Biochemist: The target is a histone deacetylase, or possibly one domain of it: MGERAVWYVSYGSNTHLARLARYLAGGRPAGGARDYPGCRDATPPARSVPWELPGTVYFATHSPVWGGGRAFYDPDAPGTALARAHLVTAGQFSDIAAQEMYAEPGRDLDLGEVLATGRSRLGPGRYQTLVRAGALDGVPLLTFTAPWAMADVPWTVPSAAYLDHLAAGLREAGGWDDAHVARYLAGRPGAAGHWTARDGVLVPEKPQDPRSAAEPRDG

The starting minibinder is: SDEALIDAIYSRVENLMELIDAVDADEPGAEEKNDRLFEEALSSYRAIVAIARDPRNSPKVQFYAGIAASQLRPGVEAADAQRRRLHQ

Modelled complex:
Amino acid sequence: MGERAVWYVSYGSNTHLARLARYLAGGRPAGGARDYPGCRDATPPARSVPWELPGTVYFATHSPVWGGGRAFYDPDAPGTALARAHLVTAGQFSDIAAQEMYAEPGRDLDLGEVLATGRSRLGPGRYQTLVRAGALDGVPLLTFTAPWAMADVPWTVPSAAYLDHLAAGLREAGGWDDAHVARYLAGRPGAAGHWTARDGVLVPEKPQDPRSAAEPRDG
Amino acid sequence: SDEALIDAIYSRVENLMELIDAVDADEPGAEEKNDRLFEEALSSYRAIVAIARDPRNSPKVQFYAGIAASQLRPGVEAADAQRRRLHQ
Repeated sequence: MGERAVWYVSYGSNTHLARLARYLAGGRPAGGARDYPGCRDATPPARSVPWELPGTVYFATHSPVWGGGRAFYDPDAPGTALARAHLVTAGQFSDIAAQEMYAEPGRDLDLGEVLATGRSRLGPGRYQTLVRAGALDGVPLLTFTAPWAMADVPWTVPSAAYLDHLAAGLREAGGWDDAHVARYLAGRPGAAGHWTARDGVLVPEKPQDPRSAAEPRDG
Repeated sequence: SDEALIDAIYSRVENLMELIDAVDADEPGAEEKNDRLFEEALSSYRAIVAIARDPRNSPKVQFYAGIAASQLRPGVEAADAQRRRLHQ
């Protein structure tokens, strides 16, 4: 079961391969105070590809570290979300999910419910609901997001630092030019009306204070 | 309701864990800051478990409390291990 292939799809910080590598290999990120436990199998993804999810990404809740809204995926909302899919094993996916839950990795998730129904709530946390978002080459695409729908929470303006971080990850994924990425992010619920895209750059409707950013966990 | 209270406490715990991840190990006072944040998180997990032990709570509330208790039990070990890893 744990050796079965899955696509782990990230719409947030784990679009960055260096960020994903912390979850896989473990250890302390540069300047960080905390060691990540890592996965049982630290092998890098066999493939990582840009991917478009059905649904949308929106910004909600308040990150005390980023100073603004966090990205969440709503598979039932209209639209398209930009992401990166990583070909890993179900065991690696399980260990990534455990680290997102601040739990010890080492036990395979029962993926039966999410594979059968498209959704499985692992706990009350904001990134602890699994979603099946389709398949690629016969392998299921899995991600995690909030237990709530976009319509059921207040939206929150994302900070400049967080949007720059997300844009950099999507540019690394390579499926979209800079103008597309900037328009996509500026148009997300929570960002729309507060951010605009100009010549491939995200520009606020008003200047925002810069913030020092750690890399908090997101989906 | 008890479900709403558990949701609020759990959300605060997740913010505390985010702050712990952001602690700069090299700044003065990092160890004290980390210890305070972990103690708040552990106290909050204990509060969730205490709320859920009311036998009038639904199976859904009891399921969420089981998740929180796992954080305390090796979850207490896991939180202690995370704290110890900060200093290594």

Structural biologist: Every structure and effect we discuss comes from a computer model of the interface, not from measurement.

Biochemist: What does Glu18Met do in the binder's first helix?

Structural biologist: The calculation strongly disfavors it. Glu18 forms salt bridges with the target's Arg70 and Arg126, hydrogen-bonds to Ser63 and rests against Val65. With methionine, the model cannot place the binder reliably, probably because a neutral side chain leaves those arginines without a partner.

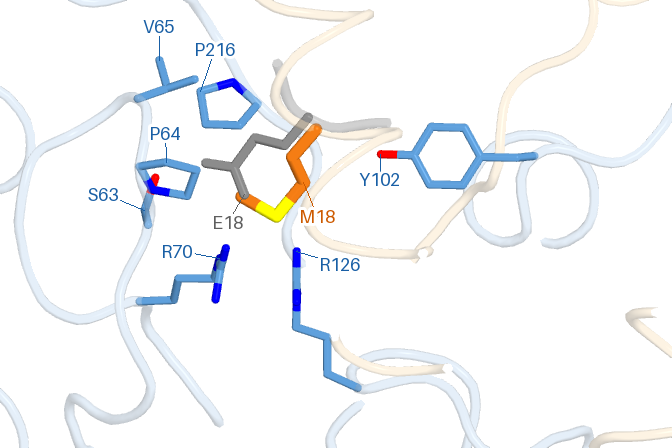
Glu18Met overlaid on the earlier pose near target Ser63, Arg70 and Arg126, with the old side chain gray, the new one orange and target residues blue. Here and below, any dashes link polar atoms that lie close in one sampled model; the text goes by what most predictions agree on, which may be fewer bonds.

Biochemist: And Glu14Gln, a turn earlier?

Structural biologist: The modelled interface deteriorates. Glu14 lies against the target's Gly125 and Arg126, hydrogen-bonding to the arginine's backbone and pairing with its charge. Glutamine keeps the packing and that bond but loses the salt bridge, so charge appears to matter. New contacts from the binder's third helix do not compensate.

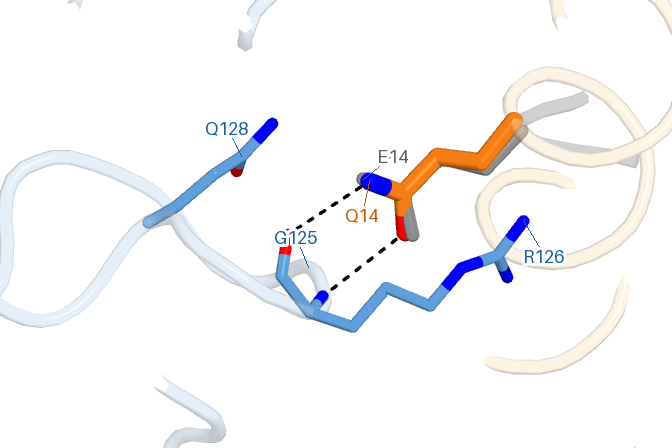
Glu14Gln beside target Gly125, Arg126 and Gln128.

Biochemist: What about Tyr10Phe, in the same helix?

Structural biologist: It is predicted to impair binding. Tyr10 covers the target's Pro124 and Gly125 and hydrogen-bonds to Gln128. Phenylalanine retains only Pro124, suggesting that the hydroxyl helps hold the ring in place.

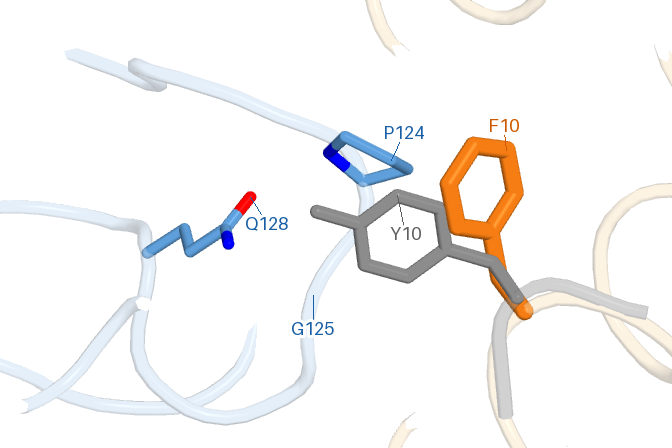
Tyr10Phe with target Pro124, Gly125 and Gln128.

Biochemist: How does Met17Ile fare?

Structural biologist: The modelled interface deteriorates sharply. Met17 leans on the target's Tyr102, whereas the isoleucine variant has no dependable binding mode. A flexible, unbranched chain may reach that ring better than a shorter, branched one.

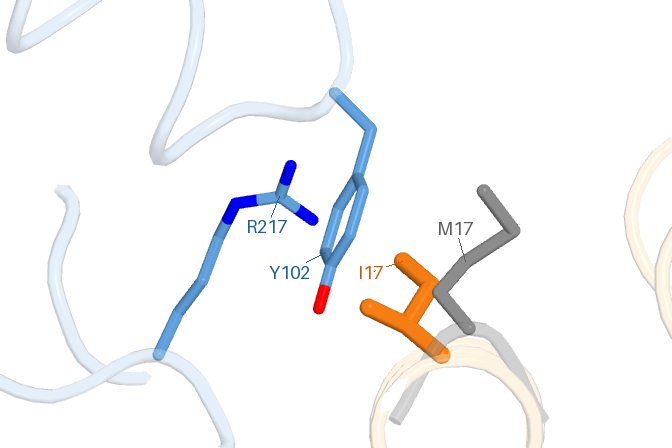
Met17Ile superimposed on the earlier pose near target Tyr102.

Biochemist: And Ile67Lys, in the binder's third helix?

Structural biologist: It is heavily disfavored by the calculation. Ile67 makes a nonpolar contact with the target's Pro124; with lysine, the binder's placement becomes uncertain. Putting a charge against that proline, near the target's Arg121, is plausibly costly.

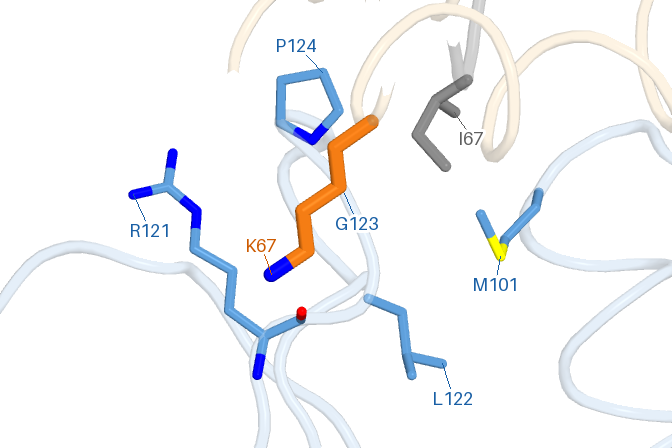
Ile67Lys laid onto the earlier pose near target Arg121 and Pro124.

Biochemist: What happens with Glu14Phe?

Structural biologist: Predicted binding is greatly impaired. The ring touches the target's Met101, Tyr102 and Arg126, but glutamate's salt bridge and hydrogen bonds vanish. The binder shifts, and its Tyr10 leaves the target's Pro124 and Gly125. Nonpolar contact seems a poor substitute for the polar anchor.

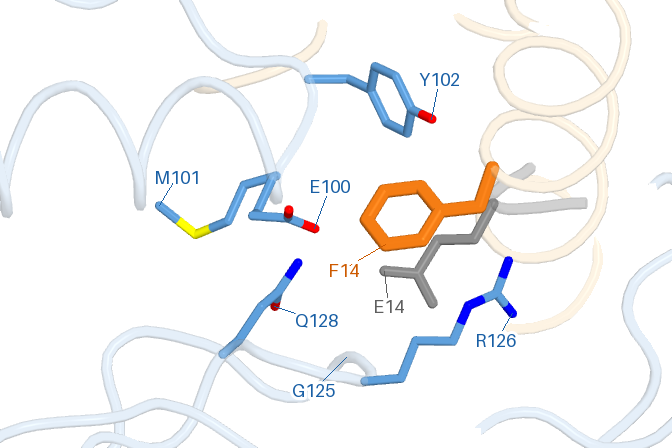
Glu14Phe among target Met101, Tyr102 and Arg126.

Biochemist: And Glu14Arg?

Structural biologist: The calculation weighs heavily against it, and yields no trustworthy arrangement of the complex. A positive side chain replaces the acid paired with the target's Arg126, so repulsion is a likely contributor.

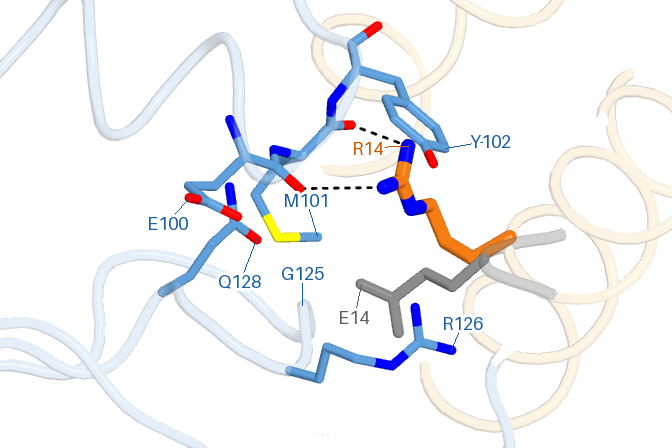
Glu14Arg near target Tyr102, Arg126 and Gln128.

Biochemist: What does Tyr10Ser do?

Structural biologist: This variant is disfavored. Serine has a hydroxyl but apparently lacks tyrosine's reach, making no consistent contact with the target. The binder's Glu14 also loses its hold on the target's Gly125 and the Arg126 backbone. Together with phenylalanine, this suggests the position needs both ring and hydroxyl.

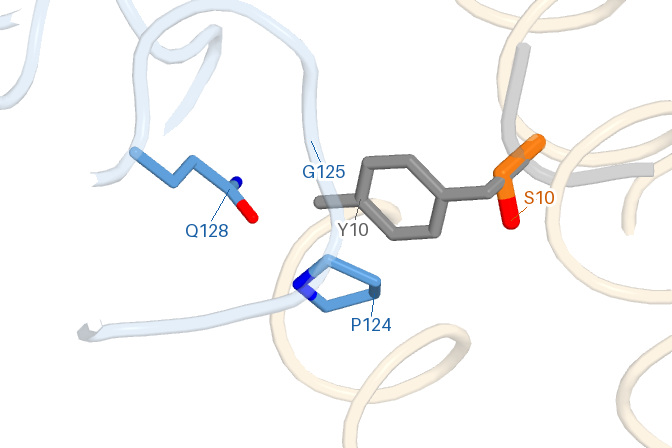
Tyr10Ser opposite target Pro124, Gly125 and Gln128.

Biochemist: How about Leu19Phe, in the first helix?

Structural biologist: A large loss of binding is predicted. Leucine sits against the target's Pro64, and phenylalanine touches both Pro64 and Val65. The contacts alone do not explain the loss.

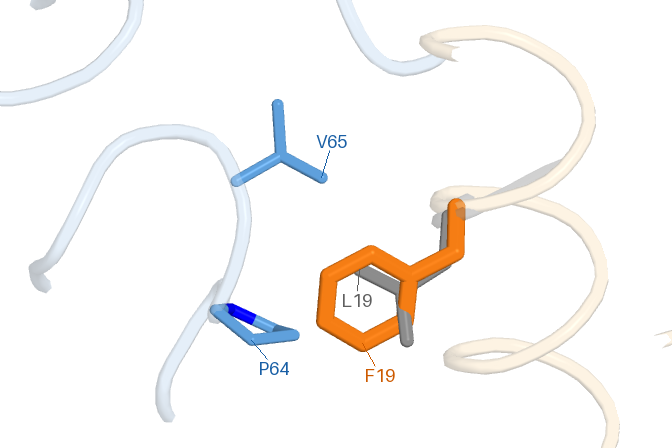
Leu19Phe beside target Pro64 and Val65.

Biochemist: What comes of Glu14Leu?

Structural biologist: The modelled interface deteriorates badly, with no convincing placement for the binder. Leucine's side chain can supply neither the charge nor the hydrogen bonding that glutamate offers the target's Arg126, which probably accounts for it.

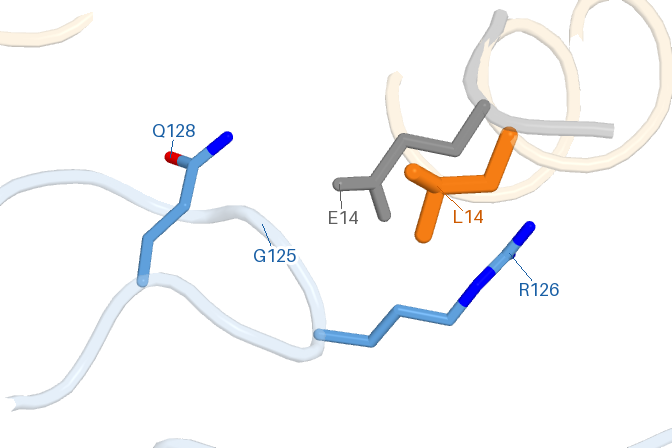
Glu14Leu overlaid on the earlier pose near target Gly125 and Arg126.

Biochemist: And Asn15Asp, next door?

Structural biologist: It is predicted to improve binding, and becomes the incumbent. Asn15 rests on the target's Pro64 and hydrogen-bonds to Arg70 and Arg126. Aspartate keeps the proline contact and forms salt bridges with both arginines, so the gain likely comes from adding charge with little change in shape. Elsewhere, the binder's Gln71 gains a hydrogen bond to the target's Leu122 backbone, while Glu18 slips off the target's Val65.

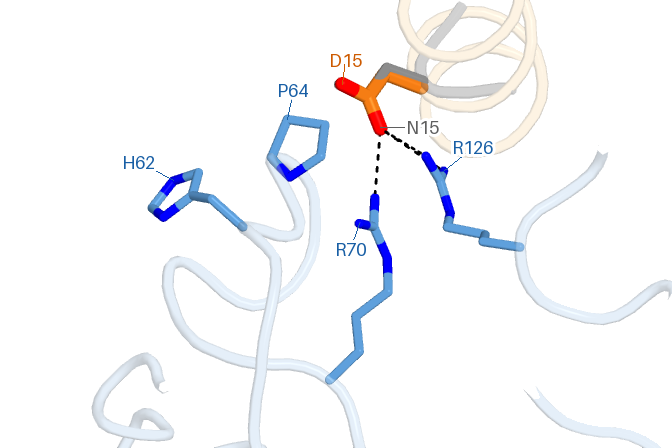
Asn15Asp with target Pro64, Arg70 and Arg126.

Biochemist: With Asp15 in place, what does Glu14Lys do?

Structural biologist: It is strongly disfavored against the new incumbent, and the model settles on no reliable complex. Like arginine, lysine removes the salt bridge to the target's Arg126 and brings a charge that would be expected to repel it.

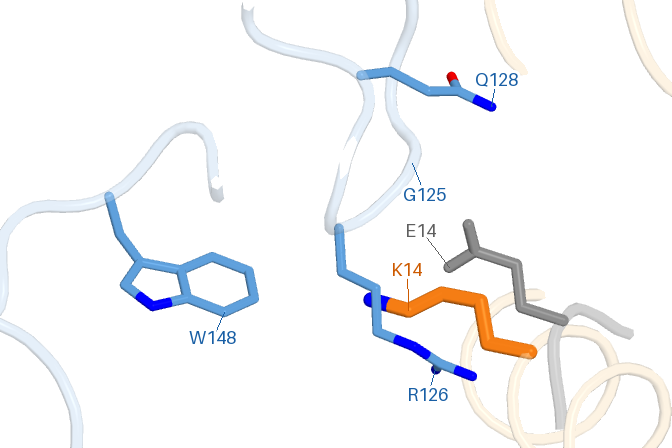
Glu14Lys superimposed on the earlier pose near target Gly125 and Arg126.

Biochemist: And Glu14Asp?

Structural biologist: Modelled binding suffers severely. Aspartate still touches the target's Arg126 and hydrogen-bonds to its backbone, but loses the salt bridge and the Gly125 contact. The binder shifts, and its Tyr10 lets go of the target's Gly125 and Gln128. The charge is unchanged, so glutamate's extra methylene seems necessary to position it.

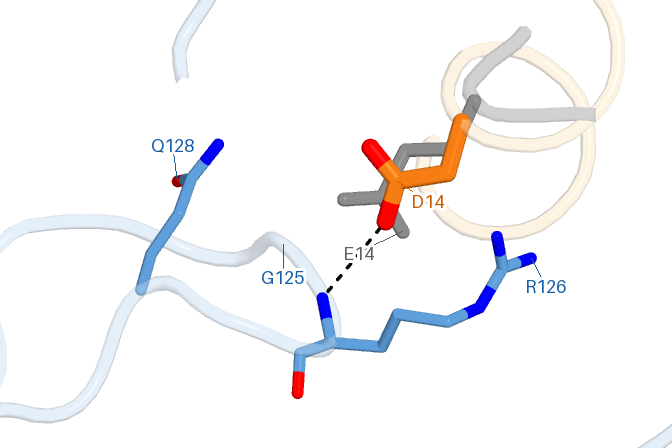
Glu14Asp beside target Gly125, Arg126 and Gln128.

Biochemist: What about Ala78Arg, in the third helix?

Structural biologist: The modelled interface improves, making this variant, which retains Asp15, the incumbent. Alanine only grazes the target's Tyr102. Arginine extends to Pro37, hydrogen-bonds to the Ala103 backbone and forms a salt bridge with Glu104. Its length and charge seem to suit this acidic spot, which alanine cannot reach. The binder's Glu18 also settles against the target's Ser63, Pro64 and Val65.

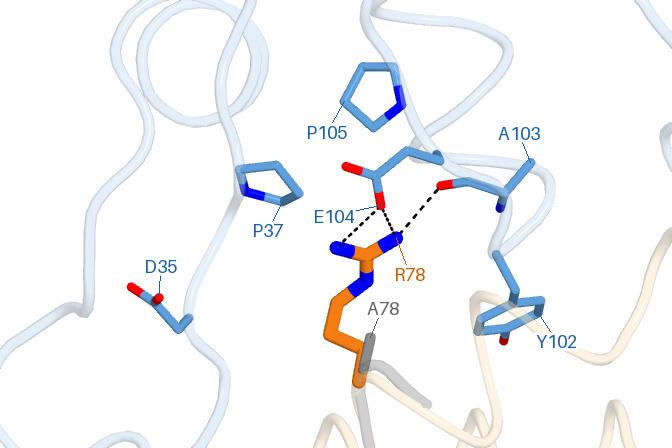
Ala78Arg with target Pro37, Ala103 and Glu104.

Biochemist: How does Glu14Tyr fare on that background?

Structural biologist: It is predicted to impair binding greatly. Tyrosine contacts the target's Tyr102 and Arg126 and hydrogen-bonds to Gln128, but gives up glutamate's salt bridge and its bond to the Arg126 backbone. The binder moves, and its Tyr10 loses the target's Pro124, Gly125 and Gln128. As with phenylalanine, the ring appears to displace a better arrangement.

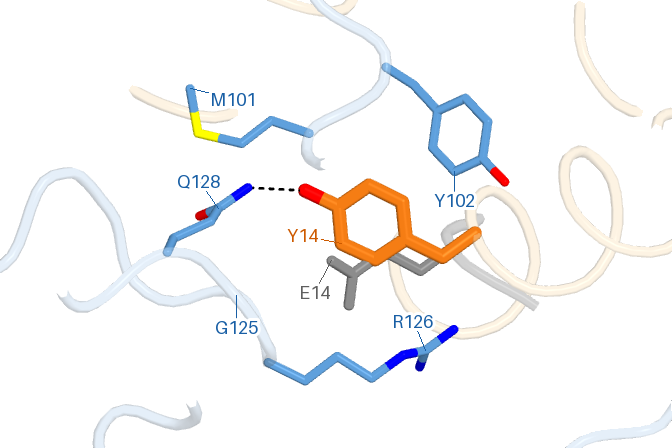
Glu14Tyr among target Tyr102, Arg126 and Gln128.

Biochemist: Which design is best overall?

Structural biologist: Asn15Asp/Ala78Arg, which the calculation favors far above the start and models with a confident interface. Its sequence is: SDEALIDAIYSRVEDLMELIDAVDADEPGAEEKNDRLFEEALSSYRAIVAIARDPRNSPKVQFYAGIAASQLRPGVERADAQRRRLHQ

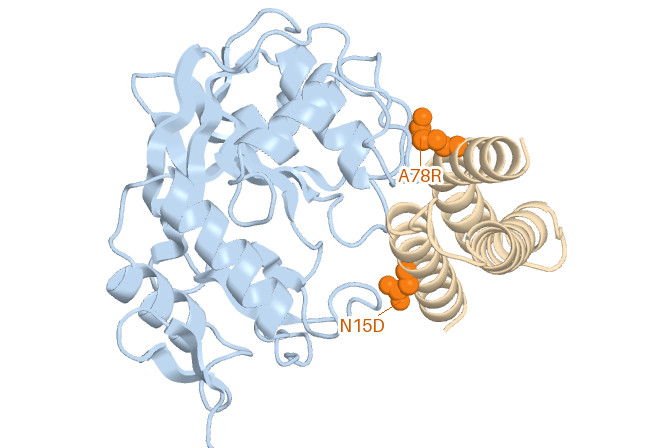
The final complex, with the target pale blue, the binder pale orange and side chains that differ from the start as orange spheres.

Biochemist: So what does this target want from a binder?

Structural biologist: The predictions favor an acidic cluster of Glu14, Asp15 and Glu18 on the binder's first helix, facing the target's Arg70 and Arg126. Position 14 appears to need both glutamate's charge and its length. Around that cluster, they favor Tyr10's ring and hydroxyl at the target's Pro124, Gly125 and Gln128, flexible Met17 against its Tyr102, and aliphatic Leu19 against its Pro64. On the third helix, they prefer nonpolar Ile67 to lysine, and long, positive Arg78 opposite the target's Glu104.

They argue against neutralizing the cluster, reversing or shortening Glu14, trimming Tyr10, branching at position 17, and placing aromatic rings at 14 or 19, even where those rings make new contacts.